# Shaping a nanobody against a thioredoxin-like fold

The starting design is a 121-residue nanobody that takes up no reliable position on its target, a thioredoxin-like fold domain-containing protein from Gammaproteobacteria. All structures and binding effects described here are computed; none has been measured.

Target sequence: MKKITVYGSGCAACHKLKKLVENLIKENNVTAEVQYSDNFAEMAKLGILSVPAIAIDGQVKSSGSIPKRDEILKWLI

Starting nanobody: QVQLVESGGGLVQAGGSLRLSCTASGYDLSKMAMAWYRQAPGKERELVAAIMTDGFTSYADSVKGRFTISRDNTKNTVSLQMDSLKPEDTAVYYCNAIARLTPNGPGEDFWGQGTQVTVSS

Co-folded model of the target and the binder:
Amino acid sequence: MKKITVYGSGCAACHKLKKLVENLIKENNVTAEVQYSDNFAEMAKLGILSVPAIAIDGQVKSSGSIPKRDEILKWLI
Amino acid sequence: QVQLVESGGGLVQAGGSLRLSCTASGYDLSKMAMAWYRQAPGKERELVAAIMTDGFTSYADSVKGRFTISRDNTKNTVSLQMDSLKPEDTAVYYCNAIARLTPNGPGEDFWGQGTQVTVSS
């Protein structure tokens, strides 16, 4: 089971990334747990300097922009 | 070598204001996430306020509405405006910076030496 964390501070782009990830999981029947965090100390430990960001199983895959749909799918499957 | 120097601390009466400043050298502040932490005697260091490279801010619940973090990248400075100060705000305040010094490298932590804020009743 993949553990997915979407990092944000409530911005519109952060909500868009959250929704995009949720839709992709549902559409592709991915077994994953999705979490949402605005915890600065956690982001700092991971080297996340801008939002939105996404980490999968503790590995940051993107920060500061919304990744393309296909890129996210590659990380999920 | 990134260096952070805090200033602006001091003694102030409850209800008063102080403005803390943190000036960075050795790296471009605009590429850093910045935070203020504080540590009161006998307590653990706690996050007070943070500002991301894209300008998003975060505050501890205990200071929301009273403290404001801001940055001036032209002066390589981050500031904490502290209004409506209370005795429980008494602590050493530390500037913290997180930077990625190499592409795809880890975030690197940098800390100032701290500045004392004392709020008397």
């Amino acid at each position: 089971m993949k553990k997915i964390t979407v990092y944000g501070s409530g911005c519109a782009a952060c909500h868009k990334l959250k929704k995009l990830v949720e839709n992709l999981i549902k559409e592709n029947n991915v077994t994953a747990e999705v979490q949402y965090s605005d915890n600065f100390a956690e982001m700092a430990k991971l080297g996340i300097l801008s939002v939105p960001a996404i980490a999968i199983d503790g590995q940051v895959k993107s920060s500061g922009s919304i990744p393309k749909r296909d890129e996210i799918l590659k990380w999920l499957i | 070598q990134v260096q952070l120097v805090e200033s602006g601390g001091g003694l102030v009466q409850a209800g008063g204001s102080l403005r803390l400043s943190c000036t960075a050298s050795g790296y471009d502040l605009s590429k850093m996430a910045m935070a203020w932490y504080r540590q009161a005697p006998g307590k653990e260091r706690e996050l007070v306020a943070a500002i991301m490279t894209d300008g998003f801010t975060s505050y501890a619940d205990s200071v929301k509405g009273r403290f404001t973090i801001s940055r001036d990248n032209t002066k390589n400075t981050v500031s904490l405006q502290m209004d409506s100060l209370k005795p429980e705000d008494t602590a050493v305040y530390y500037c913290n910076a997180i930077a990625r010094l190499t592409p795809n490298g880890p975030g690197e932590d940098f800390w100032g030496q701290g500045t004392q804020v004392t709020v008397s009743s």

Residues are numbered sequentially along each chain, without an antibody numbering scheme. Every mutation is in the nanobody, and each candidate is built on and compared with the reference, the best design so far.

## 1. M52I and R100L

M52I branches a flexible CDR2 side chain, and R100L removes a charge from CDR3. Neither original residue has an identifiable partner. The candidate is predicted to bind worse and is dropped. Its position is just as uncertain, so contacts offer no explanation.

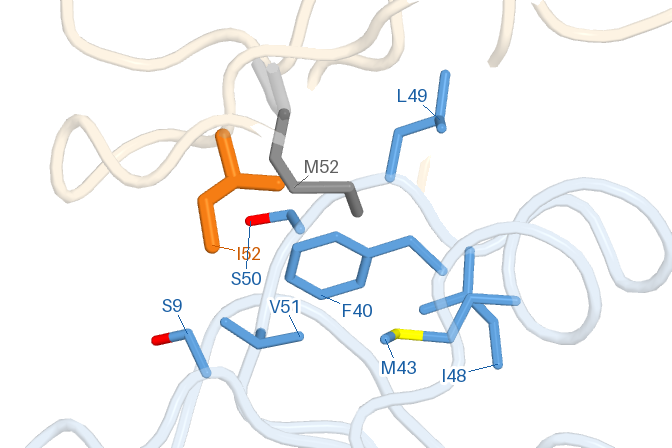
M52I near target F40, M43 and L49, with the old side chain gray, the new one orange and target residues blue. Each close-up shows one of several predicted models, with close polar atoms joined by dashes; the text goes by what most predictions agree on, which may be fewer bonds.

## 2. A50P and I98V

Again from the unplaced start, A50P introduces proline in CDR2, while I98V shortens a CDR3 side chain. The pair is predicted to strengthen binding and becomes the reference.

A defined interface appears: binder P50 rests against target F40, and binder V98 meets target A44 and L49. Compact nonpolar groups plausibly suit this hydrophobic patch, though either mutation could be responsible.

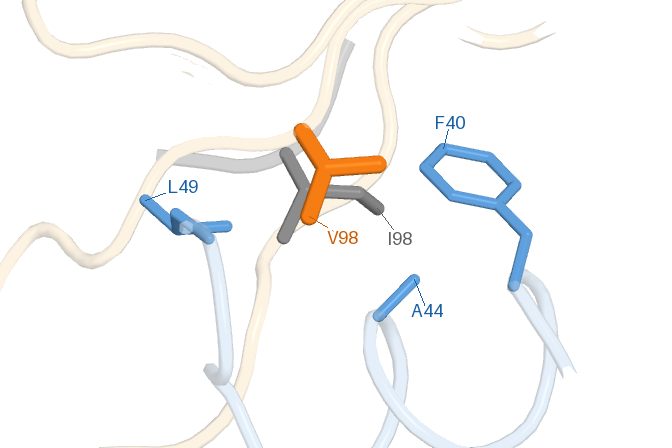
I98V beside target F40, A44 and L49.

## 3. P50Y and P106G

Binder P50 contacts target F40, while P106 in CDR3 only grazes target K45, L46 and G47. With tyrosine and glycine in their respective places, the candidate is superior by the score, and both are kept.

Y50 holds target F40, reaches M43 and hydrogen-bonds to the backbone of D38. G106 remains peripheral, and binder F56 gains contact with target C11. Tyrosine is the likelier contributor, since its ring can cover nonpolar surface while its hydroxyl serves a polar partner.

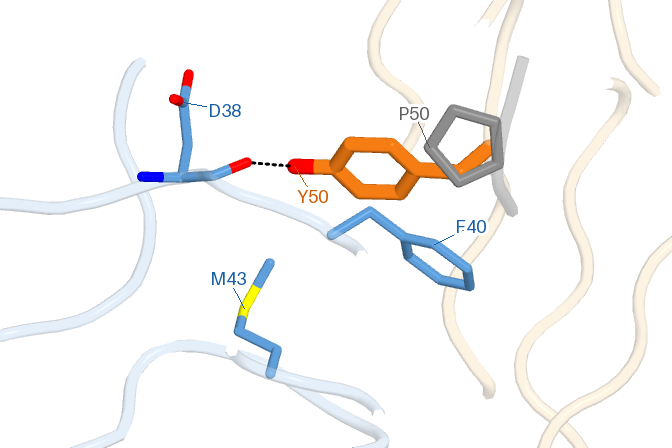
P50Y with target D38, F40 and M43.

## 4. T53V and D54N

Both mutations preserve shape in CDR2. Binder T53 lies against target L49, with a backbone-to-backbone hydrogen bond and a further bond to that residue's main chain. Binder D54 touches target S50 and bonds to the backbone of V51. The changes are predicted to boost binding and are carried forward.

V53 gives up the extra bond but retains the packing and backbone pairing, and N54 keeps the aspartate's contacts. Binder Y50 gains target S9, while binder M52 trades target M43 for V51. Shedding a hydroxyl and a charge may make this loop easier to bury.

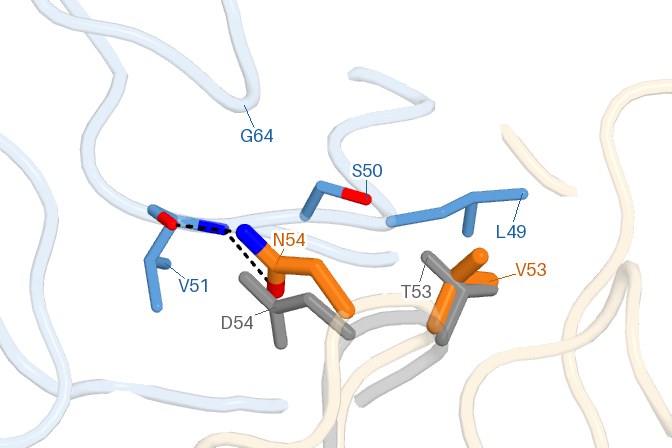
T53V and D54N along target L49, S50, V51 and G64.

## 5. F56E, T57N and R100Y

In the reference, binder F56 covers target C11 and V51, T57 brushes target S9, and R100 leans on target G47 and L49. Replacing them with glutamate, asparagine and tyrosine is predicted to weaken binding greatly, so the reference stands.

The nanobody can no longer be placed reliably. A carboxylate facing nonpolar residues is a plausible cause, but the other mutations cannot be excluded.

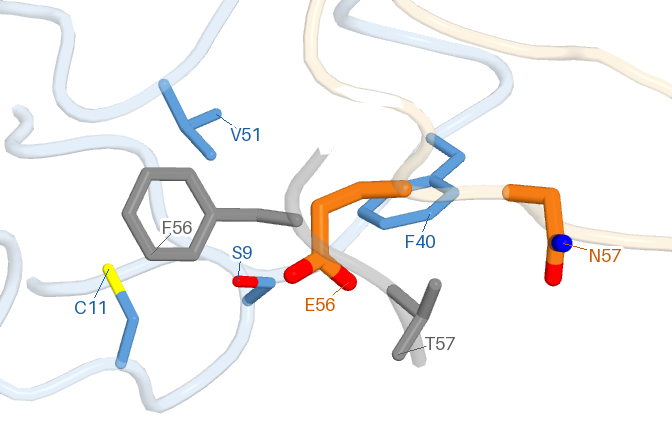
F56E and T57N near target S9, C11 and V51.

## 6. L29V, F56P and G107A

Binder L29, in CDR1, has no lasting partner. F56 sits against target C11 and V51, and G107 in CDR3 shares a backbone hydrogen bond with target A44. The candidate is predicted to bind better and takes over as the reference.

V29 stays clear of the target, P56 keeps only V51, and A107 loses the bond to A44. Binder M52 regains target M43, and binder R100 exchanges its packing for a hydrogen bond to the target G47 backbone. The contacts do not readily explain the gain. Proline may stiffen CDR2, and an aromatic ring at 56 is evidently dispensable.

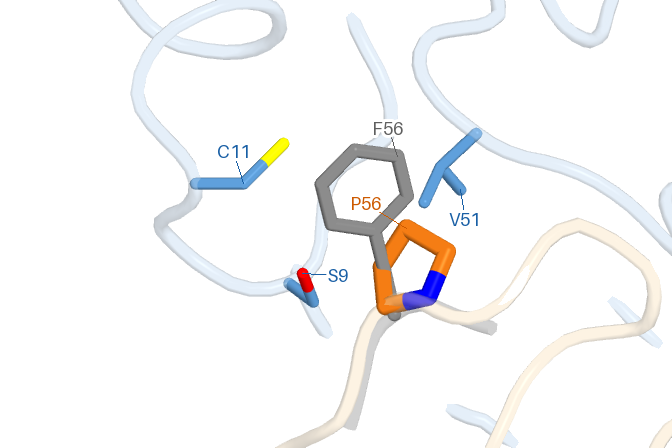
F56P near target S9, C11 and V51.

## 7. M52Y and R100K

Binder M52 nestles among target F40, M43, L49, S50 and V51, while R100 bonds to the target G47 backbone. Tyrosine and lysine at these sites leave the candidate far inferior by the score, and it is discarded.

Y52 reaches the same neighbors, but K100 touches G47 without the bond. Binder Y50 loses target S9 and M43, and binder S58 also loses S9, although binder N54 gains a bond to the target G64 backbone. A rigid ring may displace the adjacent CDR2 residues where methionine adapts, and lysine may be a poor stand-in for arginine's guanidinium group.

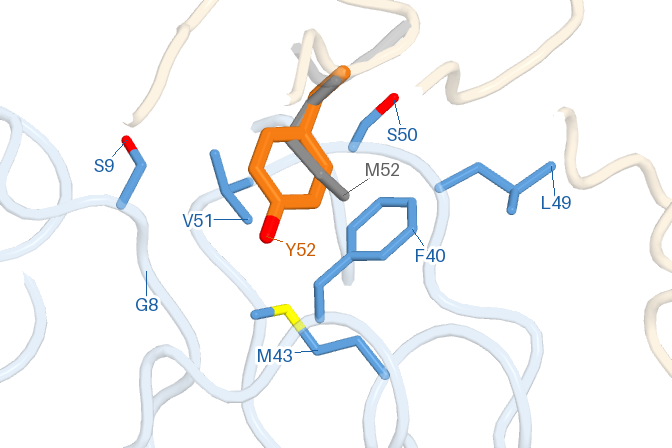
M52Y among target F40, M43, L49, S50 and V51.

## 8. V53I, P56Q, S58T and R100I

The mutated binder residues span the site: V53 pairs with target L49, P56 touches V51, S58 touches S9, and R100 bonds to the backbone of G47. Together the mutations are predicted to diminish binding sharply, and none is retained.

I53 behaves like valine. Q56 bonds to target S9 and contacts C11 and V51, T58 bonds to the S9 backbone, and I100 exchanges the G47 bond for contact with L49. Meanwhile, binder L47, Y50 and M52 lose target F40, S9 and M43, respectively. New hydrogen bonds at the edge apparently fail to repay looser central packing and the lost arginine bond.

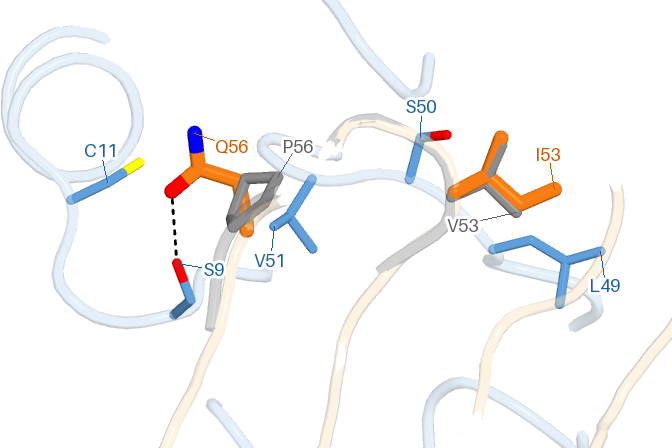
V53I and P56Q with target S9, C11, L49 and V51.

## 9. D28T, K31R, S58R and D109E

Binder D28 in CDR1 and D109 in CDR3 make no persistent contact, K31 skims target L49, and S58 rests on target S9. This set is predicted to strengthen binding, giving a new reference.

R58 lies along target S9 and D38, hydrogen-bonding to the backbone of the first and forming a salt bridge with the second. T28, R31 and E109 remain as marginal as their predecessors, and binder L47 loses target F40. Arginine's reach and positive charge are the most apparent explanation, though S58R is not tested alone.

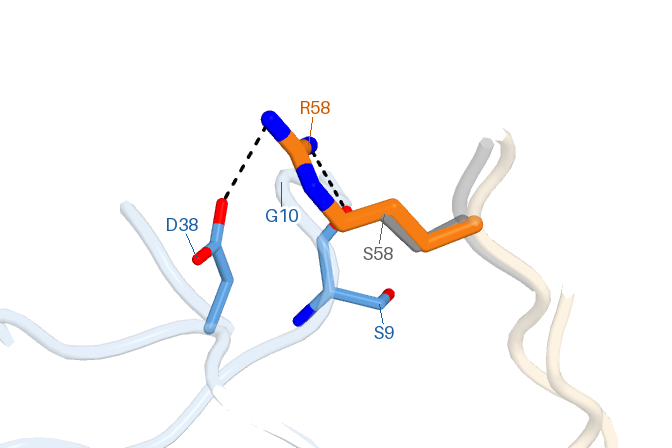
S58R beside target S9, G10 and D38.

## 10. Y50A and R58S

Binder Y50 spans target S9, F40 and M43 and bonds to the D38 backbone, while R58 engages S9 and the charge of D38. Restoring the starting residues at both positions is predicted to make binding much worse, and the reference is unchanged.

A50 reaches only F40, and S58 has no stable partner. Binder L47 recovers target F40, but binder M52 loses target M43. The small side chains probably leave the S9 and D38 side of the site unsupported.

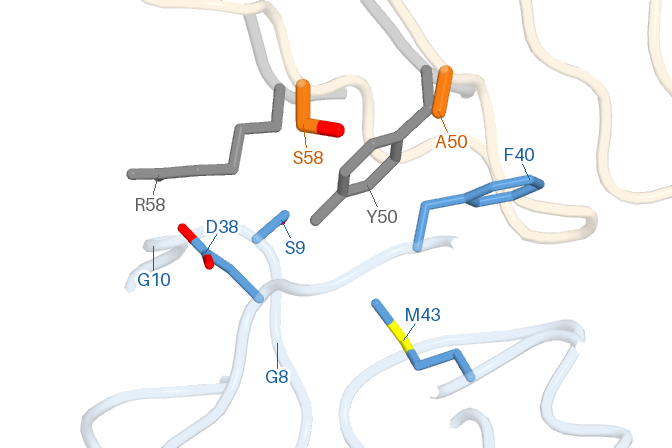
Y50A and R58S facing target S9, D38, F40 and M43.

## 11. Y50H, V53F, T57N and A107R

Binder Y50 bridges target S9, D38, F40 and M43, and V53 pairs with L49. T57 lightly touches target S9, as A107 does target A44 and G47. The mutant proves far inferior by the score and is set aside.

No dependable arrangement of the complex remains, so the cause cannot be traced. Histidine may cover the hydrophobic patch poorly, or phenylalanine may crowd the backbone pairing.

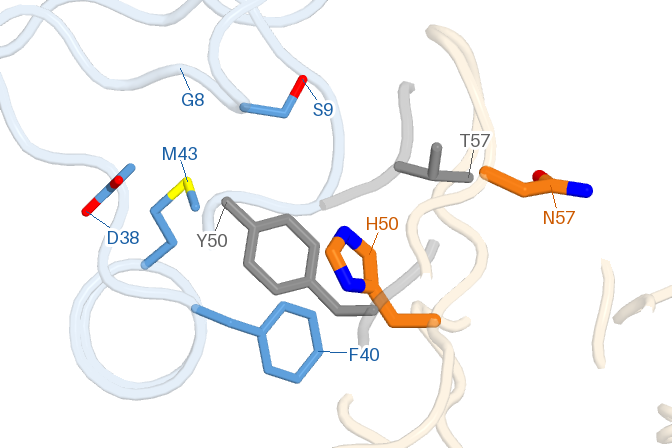
Y50H and T57N near target S9, D38, F40 and M43.

## 12. Y50P and N54R

Proline replaces the binder tyrosine that links target F40 and M43 to S9 and D38. Arginine replaces N54, which touches target S50 and bonds to the backbones of V51 and G64. A large drop in binding is predicted, and neither mutation is kept.

P50 contacts F40 alone. R54 bonds to S50 and V51 through its main chain, but misses G64. Binder P56 slides from target V51 to C11, M52 loses target M43, and R58 loses its bond to target S9. Proline, acceptable earlier, probably cannot support CDR2 as tyrosine does.

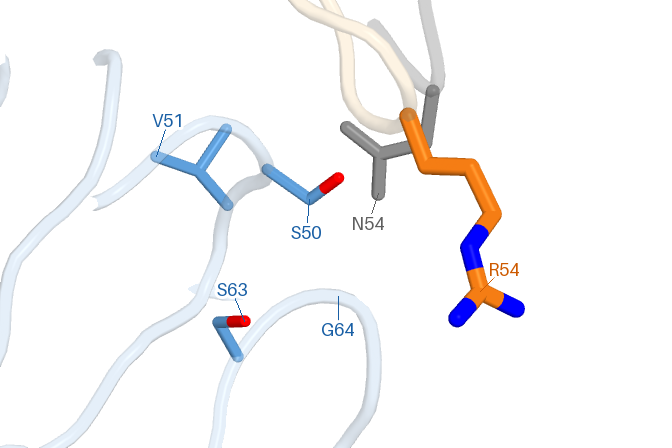
N54R beside target S50, V51, S63 and G64.

## 13. M52R, R58S, V98I and T102R

Binder M52 occupies the patch between target F40 and V51, R58 engages S9 and D38, and V98 contacts F40, A44 and L49. T102 has no regular partner. These mutations are predicted to weaken binding severely and go no further.

The model no longer settles on a binding position. Placing a charge in the hydrophobic center while removing the salt bridge is a likely cause. The larger isoleucine at 98, shared with the unplaced start, may contribute too.

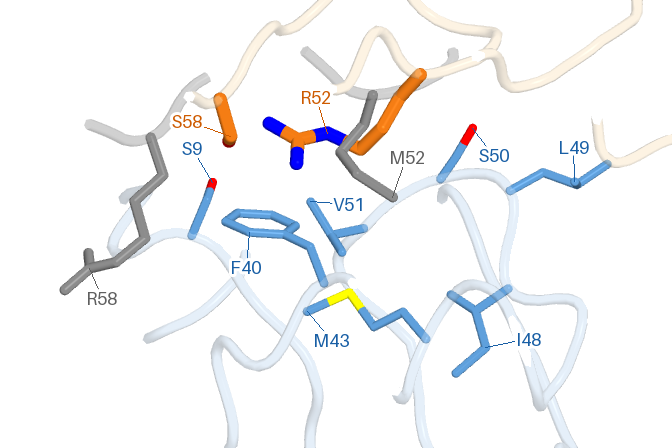
M52R and R58S near target S9, F40, M43, L49 and V51.

## 14. Y50A and L101F

Here binder Y50, with its ties to target S9, D38, F40 and M43, is trimmed while R58 stays. The other mutated residue, L101 in CDR3, lies off the interface. The candidate is predicted to bind worse and is not adopted.

A50 retains only F40, and F101 finds no partner, which points to the missing tyrosine. Binder M52 loses target M43, and R58 leaves target S9 while gaining a bond to the D38 backbone. The decline is milder than in candidate 10, suggesting that R58 has value of its own.

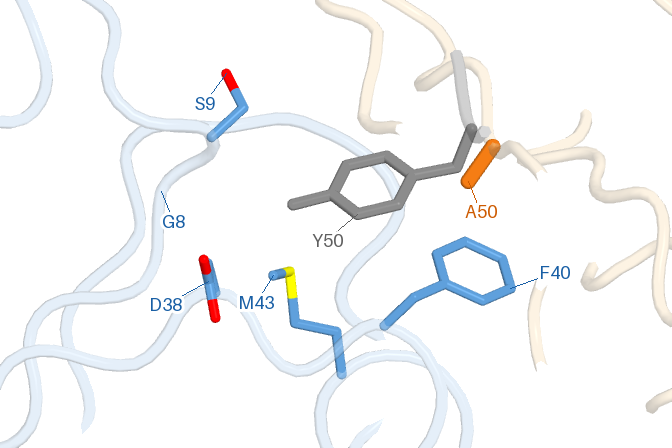
Y50A opposite target S9, D38, F40 and M43.

## 15. M34H, Y50H and N54Y

Binder M34, in CDR1, just reaches target F40. Y50 covers F40, M43 and S9 and bonds to D38, while N54 lines target S50, V51 and G64. Introducing rings of new kinds at these sites is predicted to diminish binding greatly, so the reference holds.

H34 stays marginal. H50 touches F40 and bonds to S9, but loses M43 and D38. Y54 bonds to S50 and V51 through its backbone and merely rests on G64. Binder P56 leaves target V51 for S9 and C11, and R58 loosens its hold on S9 and D38. Histidine seems too short to replace tyrosine, though the other changes may share the cost.

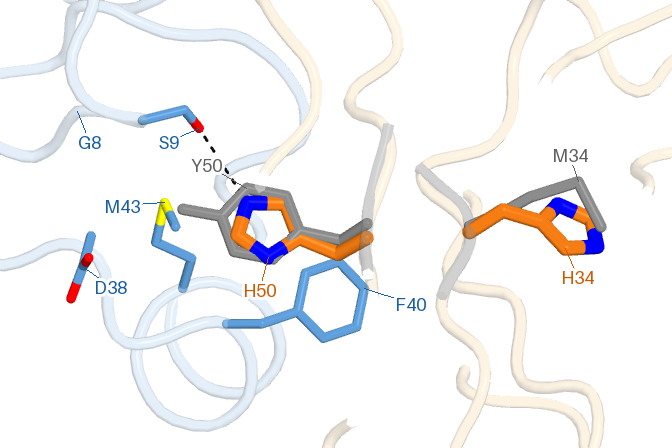
Y50H and M34H near target S9, D38, F40 and M43.

## 16. Y50T and T57V

Threonine offers a hydroxyl on a much shorter frame than binder Y50, which extends from target F40 and M43 to S9 and D38. Valine replaces T57, at the fringe of target S9. By the score the candidate is inferior, and it is dropped.

T50 contacts only F40, while V57 remains at the fringe. Binder M52 loses target M43, and R58 loses its bond to the target S9 backbone. A hydroxyl without tyrosine's reach appears insufficient.

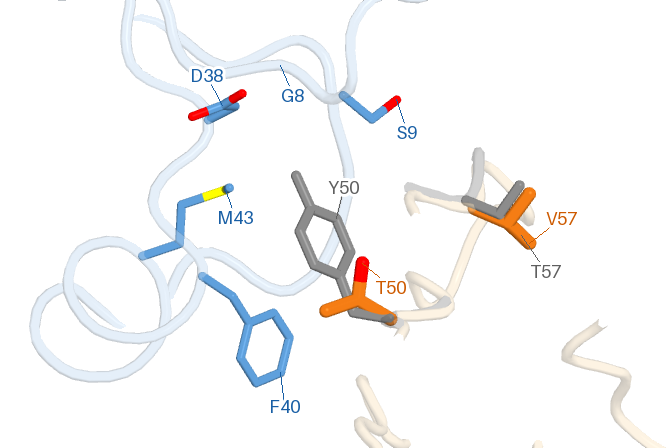
Y50T and T57V near target S9, D38, F40 and M43.

## What the target favors

The best design is candidate 9, which has a confidently modelled interface and is predicted to bind far better than the start.

Final nanobody: QVQLVESGGGLVQAGGSLRLSCTASGYTVSRMAMAWYRQAPGKERELVAYIMVNGPTRYADSVKGRFTISRDNTKNTVSLQMDSLKPEDTAVYYCNAVARLTPNGGAEEFWGQGTQVTVSS

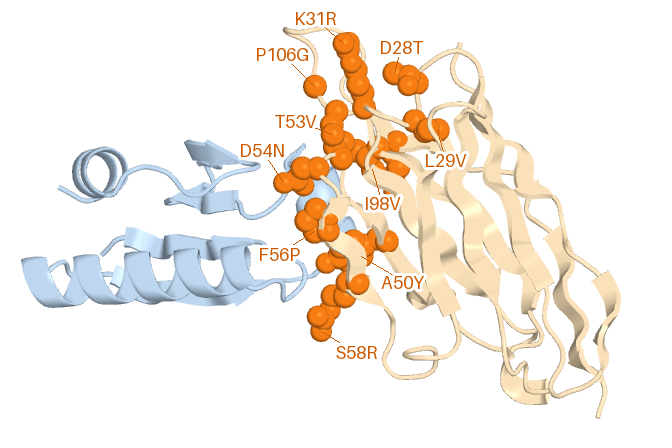
The final complex, with the target pale blue, the binder pale orange and side chains that differ from the start as orange spheres.

The predictions favor a close nonpolar fit over target F40, M43, A44 and L49. The binder supplies it with small A33, A35 and V98, flexible M52, and Y50, whose length also allows a hydrogen bond to the target D38 backbone.

Along target L49 to V51, they favor backbone pairing through binder V53, a neutral amide at 54 that can also reach target G64, and compact P56. Arginine suits both edges, with binder R58 meeting target S9 and D38, and R100 bonding to the target G47 backbone.

The changes to avoid are shorter side chains at binder position 50, branched, aromatic or charged replacements for M52, bulk at 53 or 54, a negative charge at 56, and loss of either arginine. Because mutations always come in groups, these preferences are inferences, best supported for tyrosine at 50.